A binder for this site faces a mixed chemical problem: it must cover exposed hydrophobic side chains while accommodating the polar and charged groups around them. The target is a Roadblock/LAMTOR2 domain-containing protein from Roseobacter, possibly a single domain of it, and the binder is a nanobody. All structures and binding changes here come from a prediction model, and none is measured.

Target sequence: MSVKDRLDGFRTRFAGCKAVAFADLSTGMVLSSSTREKTTQEHLDALCQKATVSLNGDDATRVAAAFSTSRCMPQTAVLFDRTQQYCFVRSAHDNKEALCILCDSDAPVTDIMAAAVQVLDAIGMEV

Starting nanobody: QVQLQESGGGLVQAGGSLRLSCAASGNISSIDVLGWYRQAPGKEREFVAAIDINGYSKYADSVKGRFTISRDNAKNTVYLQMNSLKPEDTAVYYCASLLSGYWGQGTQVTVSS

Predicted complex (target, then binder):
Amino acid sequence: MSVKDRLDGFRTRFAGCKAVAFADLSTGMVLSSSTREKTTQEHLDALCQKATVSLNGDDATRVAAAFSTSRCMPQTAVLFDRTQQYCFVRSAHDNKEALCILCDSDAPVTDIMAAAVQVLDAIGMEV
Amino acid sequence: QVQLQESGGGLVQAGGSLRLSCAASGNISSIDVLGWYRQAPGKEREFVAAIDINGYSKYADSVKGRFTISRDNAKNTVYLQMNSLKPEDTAVYYCASLLSGYWGQGTQVTVSS
Repeated sequence: MSVKDRLDGFRTRFAGCKAVAFADLSTGMVLSSSTREKTTQEHLDALCQKATVSLNGDDATRVAAAFSTSRCMPQTAVLFDRTQQYCFVRSAHDNKEALCILCDSDAPVTDIMAAAVQVLDAIGMEV
Repeated sequence: QVQLQESGGGLVQAGGSLRLSCAASGNISSIDVLGWYRQAPGKEREFVAAIDINGYSKYADSVKGRFTISRDNAKNTVYLQMNSLKPEDTAVYYCASLLSGYWGQGTQVTVSS
């Protein structure tokens, strides 16, 4: 099963999922994606950039350093605005990779994030 | 199996240009993201540029405006045009398939001052 097939399955499992992207945060490249409606590269890039800021940004680094003698970067992040939710999940298999998910405001974020971990594990086990 | 073969490296004076090629063979997915990394002696490998099947590209800040990545999907070949080369561009340049995780053996680029 390809990465694209896994992303398609993930997106269609959750009616509120507008987009899911598998991205390399170190390069800013979206490696594979699945979207409900036609989506511009600009929108996918913006989604990837939000993931990078949330998981790897200066604020994440400062918080990790302030609370621990060991550096511990966030594995997940959720952002909300009036109309949408953003879910970002770092791969346990390669910490530069992440799923970046755009959802409707009423989507079941807890279930989505649990499923995202499973998808990332499946992608990582295929090596 | 996927093989990535780099070519086009060499010695060039500062301010000069080189064009690297990477030919991909085997069962590489046409939707894969292809790119270039480089590693100077005693340093960690660093990202240079990458390009997807649609021609969308990203560059490291250190090479923006000087390097151009392009791709010929029919030949499964990616190119790196390197202009205005500087001594700090001296490194082994590696081709990579970012989604599939394959690497080439590398090609040496040396920029003399």

Numbering runs sequentially along each chain, without an antibody scheme. Initially, the binder's Val33, Ala50, Leu98 and Leu99 gather around a strand carrying the target's Met29 and Leu31. The binder's framework Phe47 rests on target Thr27, and its Tyr56 reaches a neighbouring helix. Each design modifies the best so far, called the working design.

## Design 1: positions 52, 56 and 99

Under Asp52 to Gly, Tyr56 to Phe and Leu99 to Ile, predicted affinity falls sharply. In CDR2, Asp52 grazes target Met29 and Gln41, while Tyr56 lies against Gln41 and hydrogen-bonds to Asp45. In CDR3, Leu99 meets target Val3, Phe22 and Leu31. Phe lacks the hydroxyl for that bond and Gly may loosen the loop, but the variant has no reliable placement and the three effects cannot be separated.

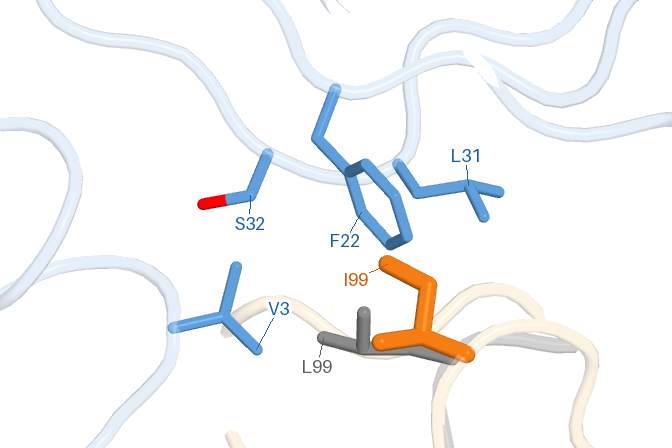
Leu99 to Ile is overlaid on the earlier pose near target Val3, Phe22 and Leu31, with the old side chain gray, the new one orange and target residues blue. These views use one predicted model apiece and draw its polar contacts as dashes; some don't hold up in repeat predictions, and the text doesn't count them.

## Design 2: position 98

The model says Leu98 to Val greatly weakens the interface. This CDR3 leucine sits against target Leu31, and with Val there is no trustworthy pose. Val is also hydrophobic, but it is shorter and branches nearer the backbone, so shape probably matters here.

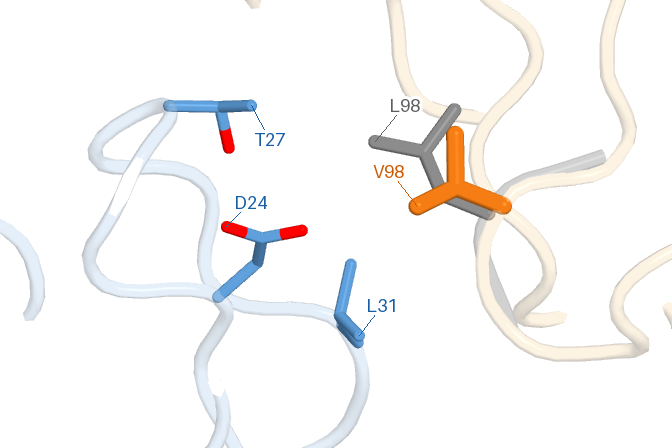
Leu98 to Val is overlaid on the earlier pose beside target Asp24, Thr27 and Leu31.

## Design 3: position 99

Versus the working design, Leu99 to Ile alone is predicted to bind about equally well. Ile keeps the contact with target Leu31 and gives up Val3 and Phe22, suggesting that those outer contacts are dispensable. It also points to the CDR2 substitutions, alone or in combination, as the trouble in design 1. The starting sequence remains the working design.

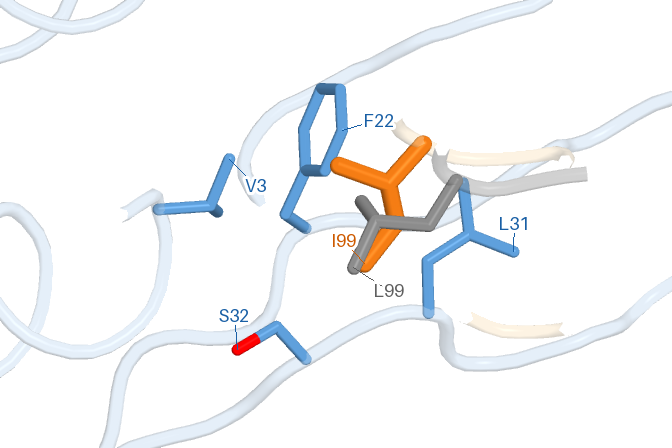
Leu99 to Ile is shown with target Val3, Phe22, Leu31 and Ser32.

## Design 4: position 29

With Ser29 to Asp, predicted affinity goes up. This CDR1 serine has no stable contact, whereas Asp brushes the target's Ser2 and Lys4. A carboxylate plausibly suits a spot beside a lysine at the start of a helix, where backbone NH groups are exposed, although the contact is light. Asp29 joins the working design.

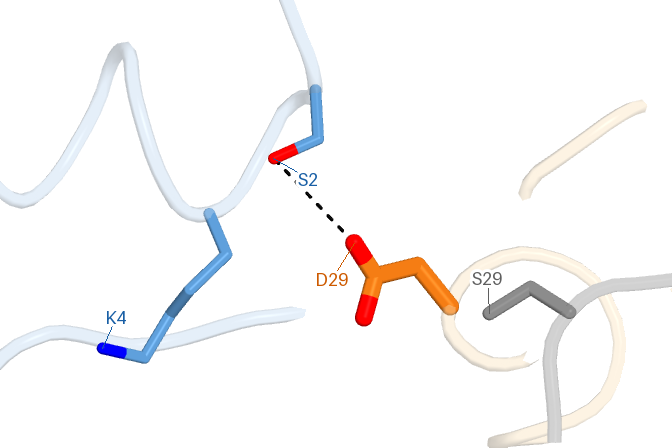
Ser29 to Asp is shown near target Ser2 and Lys4.

## Design 5: positions 29, 56 and 99

The model says Asp29 to His, Tyr56 to Thr and Leu99 to Tyr together weaken the interface severely, leaving the binder without a dependable position. His removes the negative charge near target Lys4, Thr may be too short to reach Gln41, and Tyr puts a large ring where Leu meets Val3, Phe22 and Leu31. Any of these could contribute.

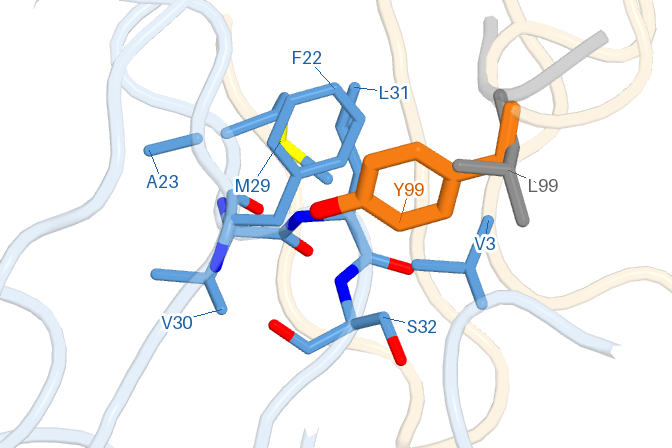
Leu99 to Tyr is overlaid on the earlier pose among target residues including Val3, Phe22, Met29 and Leu31.

## Design 6: positions 50, 98 and 99

Against the working design, the combination of Ala50 to Glu, Leu98 to Ile and Leu99 to Phe is expected to bind far worse. Ala50 in CDR2 touches target Met29, Leu98 now touches Met29 and Leu31, and Leu99 covers the adjoining patch. The variant introduces a charge and reshapes the hydrophobic surface at once. No credible pose emerges, and no single substitution can be blamed.

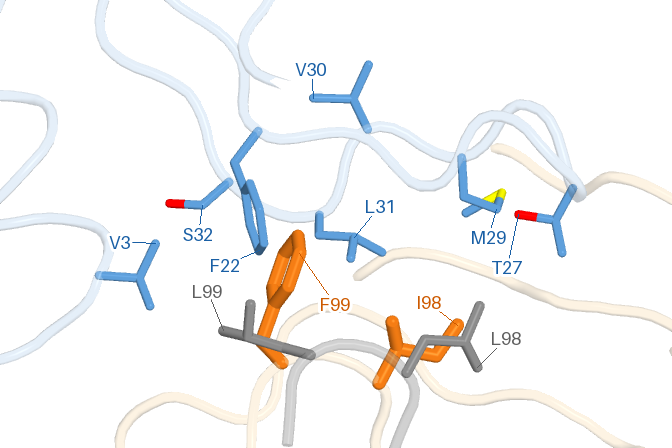
Leu99 to Phe and Leu98 to Ile are overlaid on the earlier pose near target Val3, Phe22, Met29 and Leu31.

## Design 7: position 99

Under Leu99 to Glu, computed affinity drops steeply, and the model cannot place the binder with confidence. Target Val3, Phe22 and Leu31 offer the leucine a nonpolar setting. A carboxylate there would probably lose water without gaining a partner.

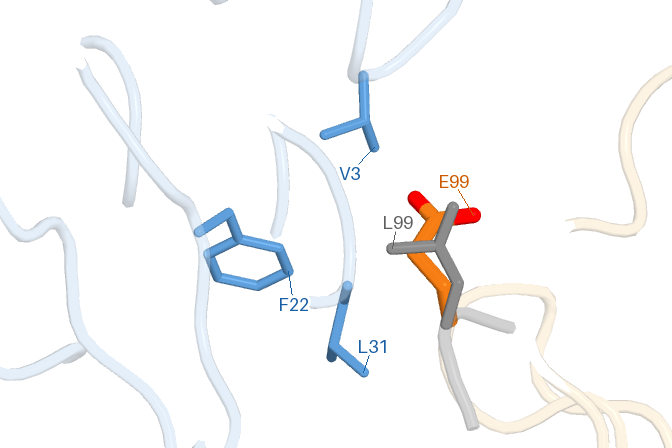
Leu99 to Glu is overlaid on the earlier pose by target Val3, Phe22 and Leu31.

## Design 8: position 98

The model says Leu98 to Ile on its own greatly weakens the interface. Leu's fit against target Met29 and Leu31 gives way to an uncertain pose, so this substitution could suffice to explain design 6. Ile matches Leu in size but branches at the beta carbon, as Val does. The swap tolerated at position 99 thus seems to give an unsuitable shape one residue away.

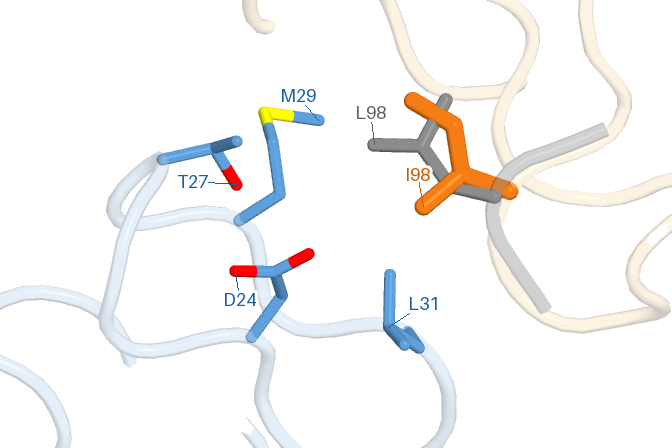
Leu98 to Ile is overlaid on the earlier pose beside target Asp24, Thr27, Met29 and Leu31.

## Design 9: positions 28, 31 and 99

Compared with the working design, Ile28 to Ser, Ile31 to Leu and Leu99 to Ile together are predicted to bind better. In CDR1, Ser28 meets target Ser2, where Ile made no lasting contact, while binder position 31 stays without a steady partner. Ile99 again keeps only target Leu31. The binder's Asp29 also gains a hydrogen bond to the backbone of target Lys4.

Since Ile99 was neutral earlier, CDR1 settling against the target's N-terminus is a reasonable explanation, though neither CDR1 substitution is tested alone. All three are carried forward.

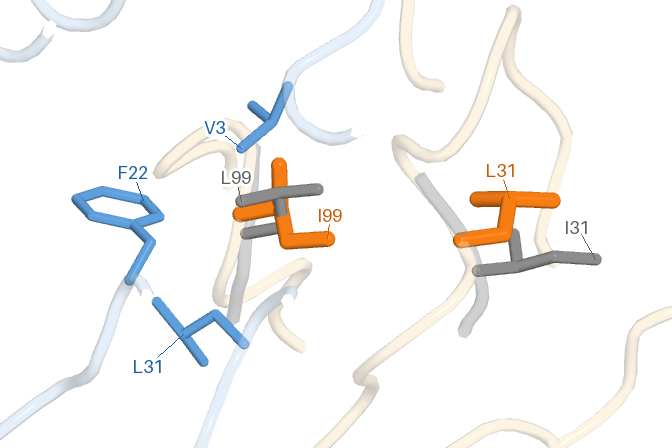
Leu99 to Ile and Ile31 to Leu are shown with target Val3, Phe22 and Leu31.

## Design 10: position 100

With Ser100 to Pro, predicted affinity falls a long way and no pose is convincing. This CDR3 serine only skims target Val127, so lost contact explains little. Proline restricts the backbone and may displace the neighbouring Leu98 and Ile99.

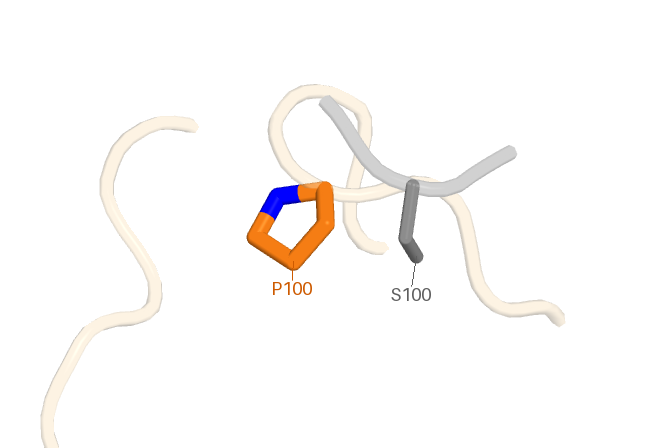
Ser100 to Pro is overlaid on the earlier pose, with no target residue close enough to draw.

## Design 11: positions 28, 29 and 100

The model says Ser28 to Gly, Asp29 to Lys and Ser100 to Trp weaken the interface considerably. Gly28 loses target Ser2. Asp29 lies against target Ser2 and Val3 and hydrogen-bonds to the backbone of Val3 and Lys4, whereas Lys29 merely grazes Glu126. Trp100 settles on target Val127, and the binder's Val33 and Asp52 pick up Met29. These new contacts apparently fail to offset the loss of the CDR1 anchor, though the individual effects remain unresolved.

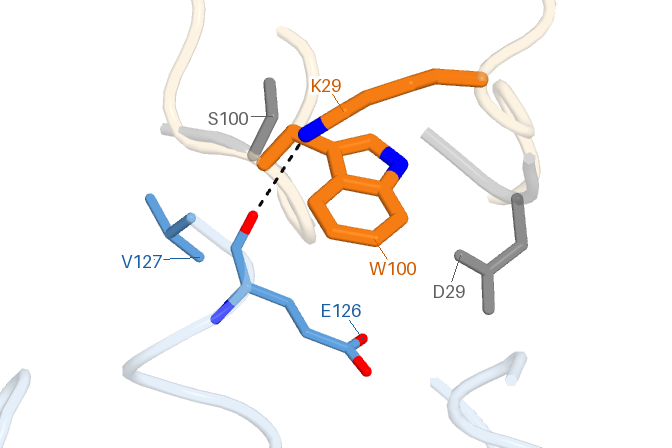
Asp29 to Lys and Ser100 to Trp are shown near target Glu126 and Val127, with the old binder overlaid on the new pose.

## Design 12: position 102

Versus the working design, Tyr102 to Arg is expected to bind better. Tyr, at the end of CDR3, lightly touches target Val127, and Arg has no consistent partner, so the contacts do not explain the gain. Arg102 enters the working design.

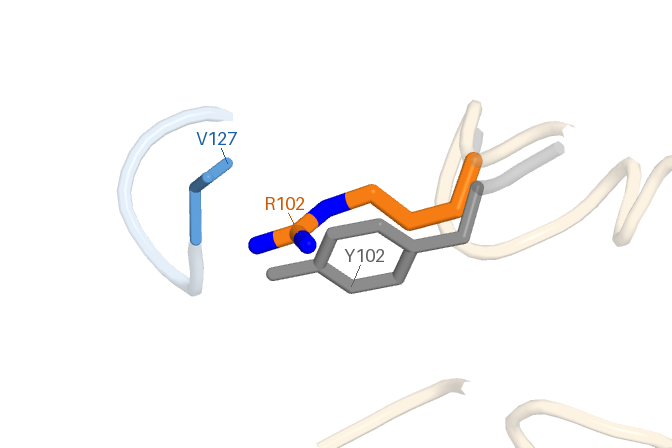
Tyr102 to Arg is shown with target Val127.

## Design 13: position 58

Under Lys58 to Thr, computed affinity drops heavily and the pose becomes unreliable. This CDR2 lysine lies along target Gly28 and Met29 and now forms a salt bridge with Asp45. Thr has neither the reach nor the charge, so it probably forfeits both roles.

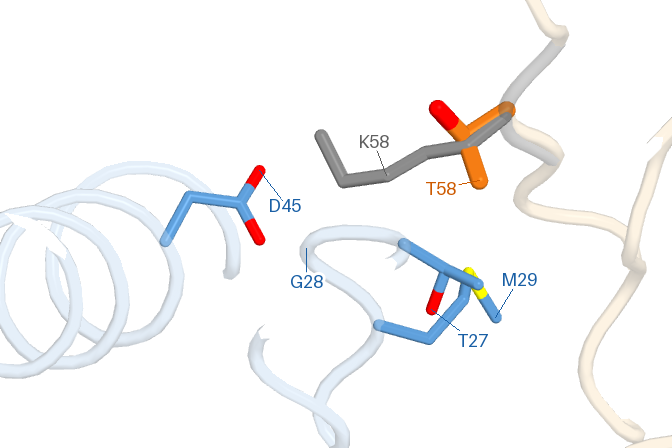
Lys58 to Thr is overlaid on the earlier pose near target Thr27, Gly28, Met29 and Asp45.

## Design 14: positions 29, 99 and 102

The model says Asp29 to Gln, Ile99 to Phe and Arg102 to Val greatly weaken the interface, with no secure placement. Gln is longer than Asp and uncharged, which may spoil the bonds to the backbone of target Val3 and Lys4. Phe may crowd target Leu31, and Val replaces an arginine that was favored despite lacking a steady contact. Their shares in the loss are unknown.

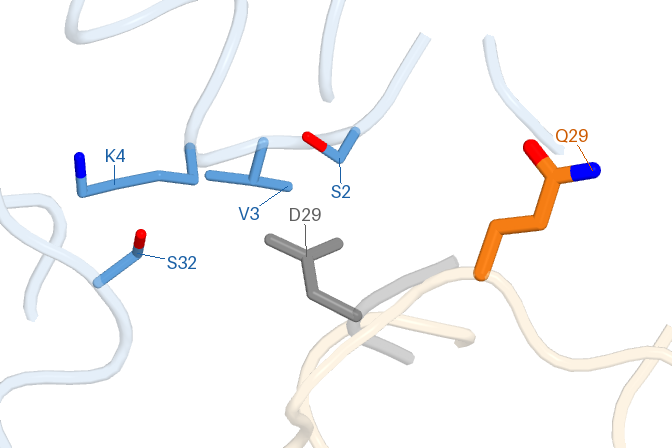
Asp29 to Gln is overlaid on the earlier pose beside target Ser2, Val3, Lys4 and Ser32.

## Design 15: position 98

Relative to the working design, Leu98 to Trp is predicted to bind much worse. The binder adopts a different pose, in which Trp leaves target Leu31 for Phe80 and Val109 and makes a backbone hydrogen bond with Thr110. The ring probably cannot fit the original site. Smaller, same-sized and larger replacements have now all fared poorly here.

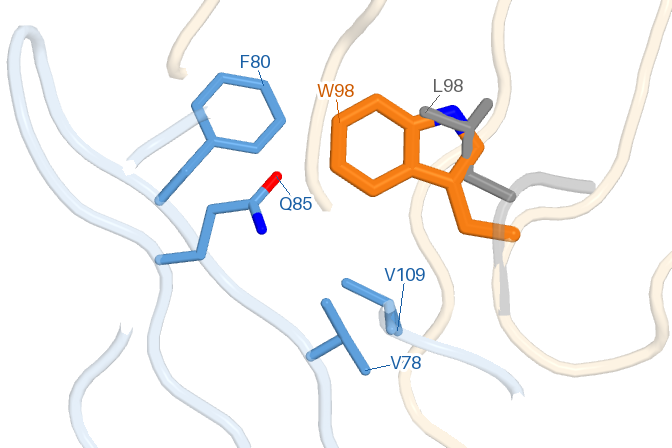
Leu98 to Trp is shown near target Val78, Phe80, Gln85 and Val109, with the old binder overlaid on the new pose.

## Design 16: position 99

With Ile99 to Lys, predicted affinity declines sharply. Lys still lies against target Leu31, but the binder's Asp29 loses its contact with Val3 and its hydrogen bonds to the Val3 and Lys4 backbone. As with Glu, charge seems to suit this hydrophobic spot poorly, and here the disturbance extends to another loop.

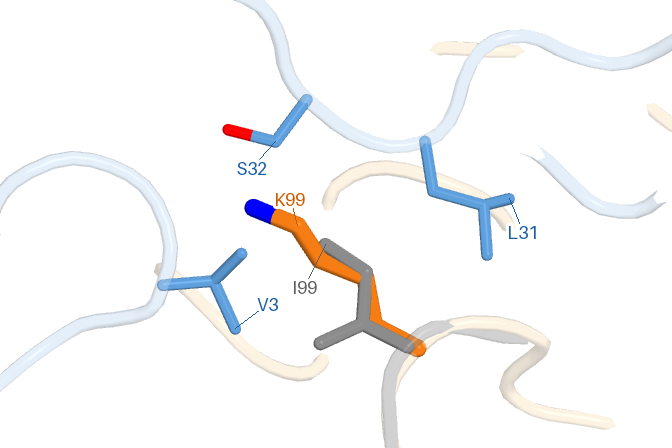
Ile99 to Lys is shown with target Val3, Leu31 and Ser32.

## What the target wants

The best overall is design 12, which has a confidently modelled interface and is predicted to bind far better than the start. It carries Ile28 to Ser, Ser29 to Asp, Ile31 to Leu, Leu99 to Ile and Tyr102 to Arg.

Final nanobody: QVQLQESGGGLVQAGGSLRLSCAASGNSDSLDVLGWYRQAPGKEREFVAAIDINGYSKYADSVKGRFTISRDNAKNTVYLQMNSLKPEDTAVYYCASLISGRWGQGTQVTVSS

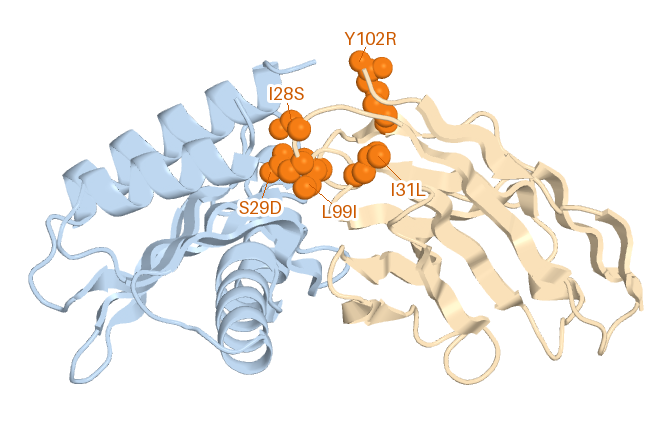
The final complex shows the target in pale blue and the binder in pale orange, with side chains that differ from the start as orange spheres.

The predictions favor a closely fitted aliphatic centre over target Leu31, with Leu at binder position 98 and Leu or Ile at 99. The binder's Val33, Ala50 and Phe47 complete the packing on target Leu31, Met29 and Thr27 respectively, though none is varied alone.

At the edges, they favor polar anchors. Binder Asp29 accepts hydrogen bonds from the target's N-terminal backbone, with the small Ser28 alongside. Across the site, the long, positive Lys58 pairs with target Asp45, which Tyr56 also hydrogen-bonds; the evidence for keeping that tyrosine comes only from combined substitutions. Arg102 is favored for reasons the contacts leave open.

The predictions argue against beta-branched residues or Trp at binder position 98, either charge at 99, proline at 100 and a short, neutral residue such as Thr at 58. Aromatics at 99 and replacements for Asp29 also look unpromising, although they appear only alongside other substitutions.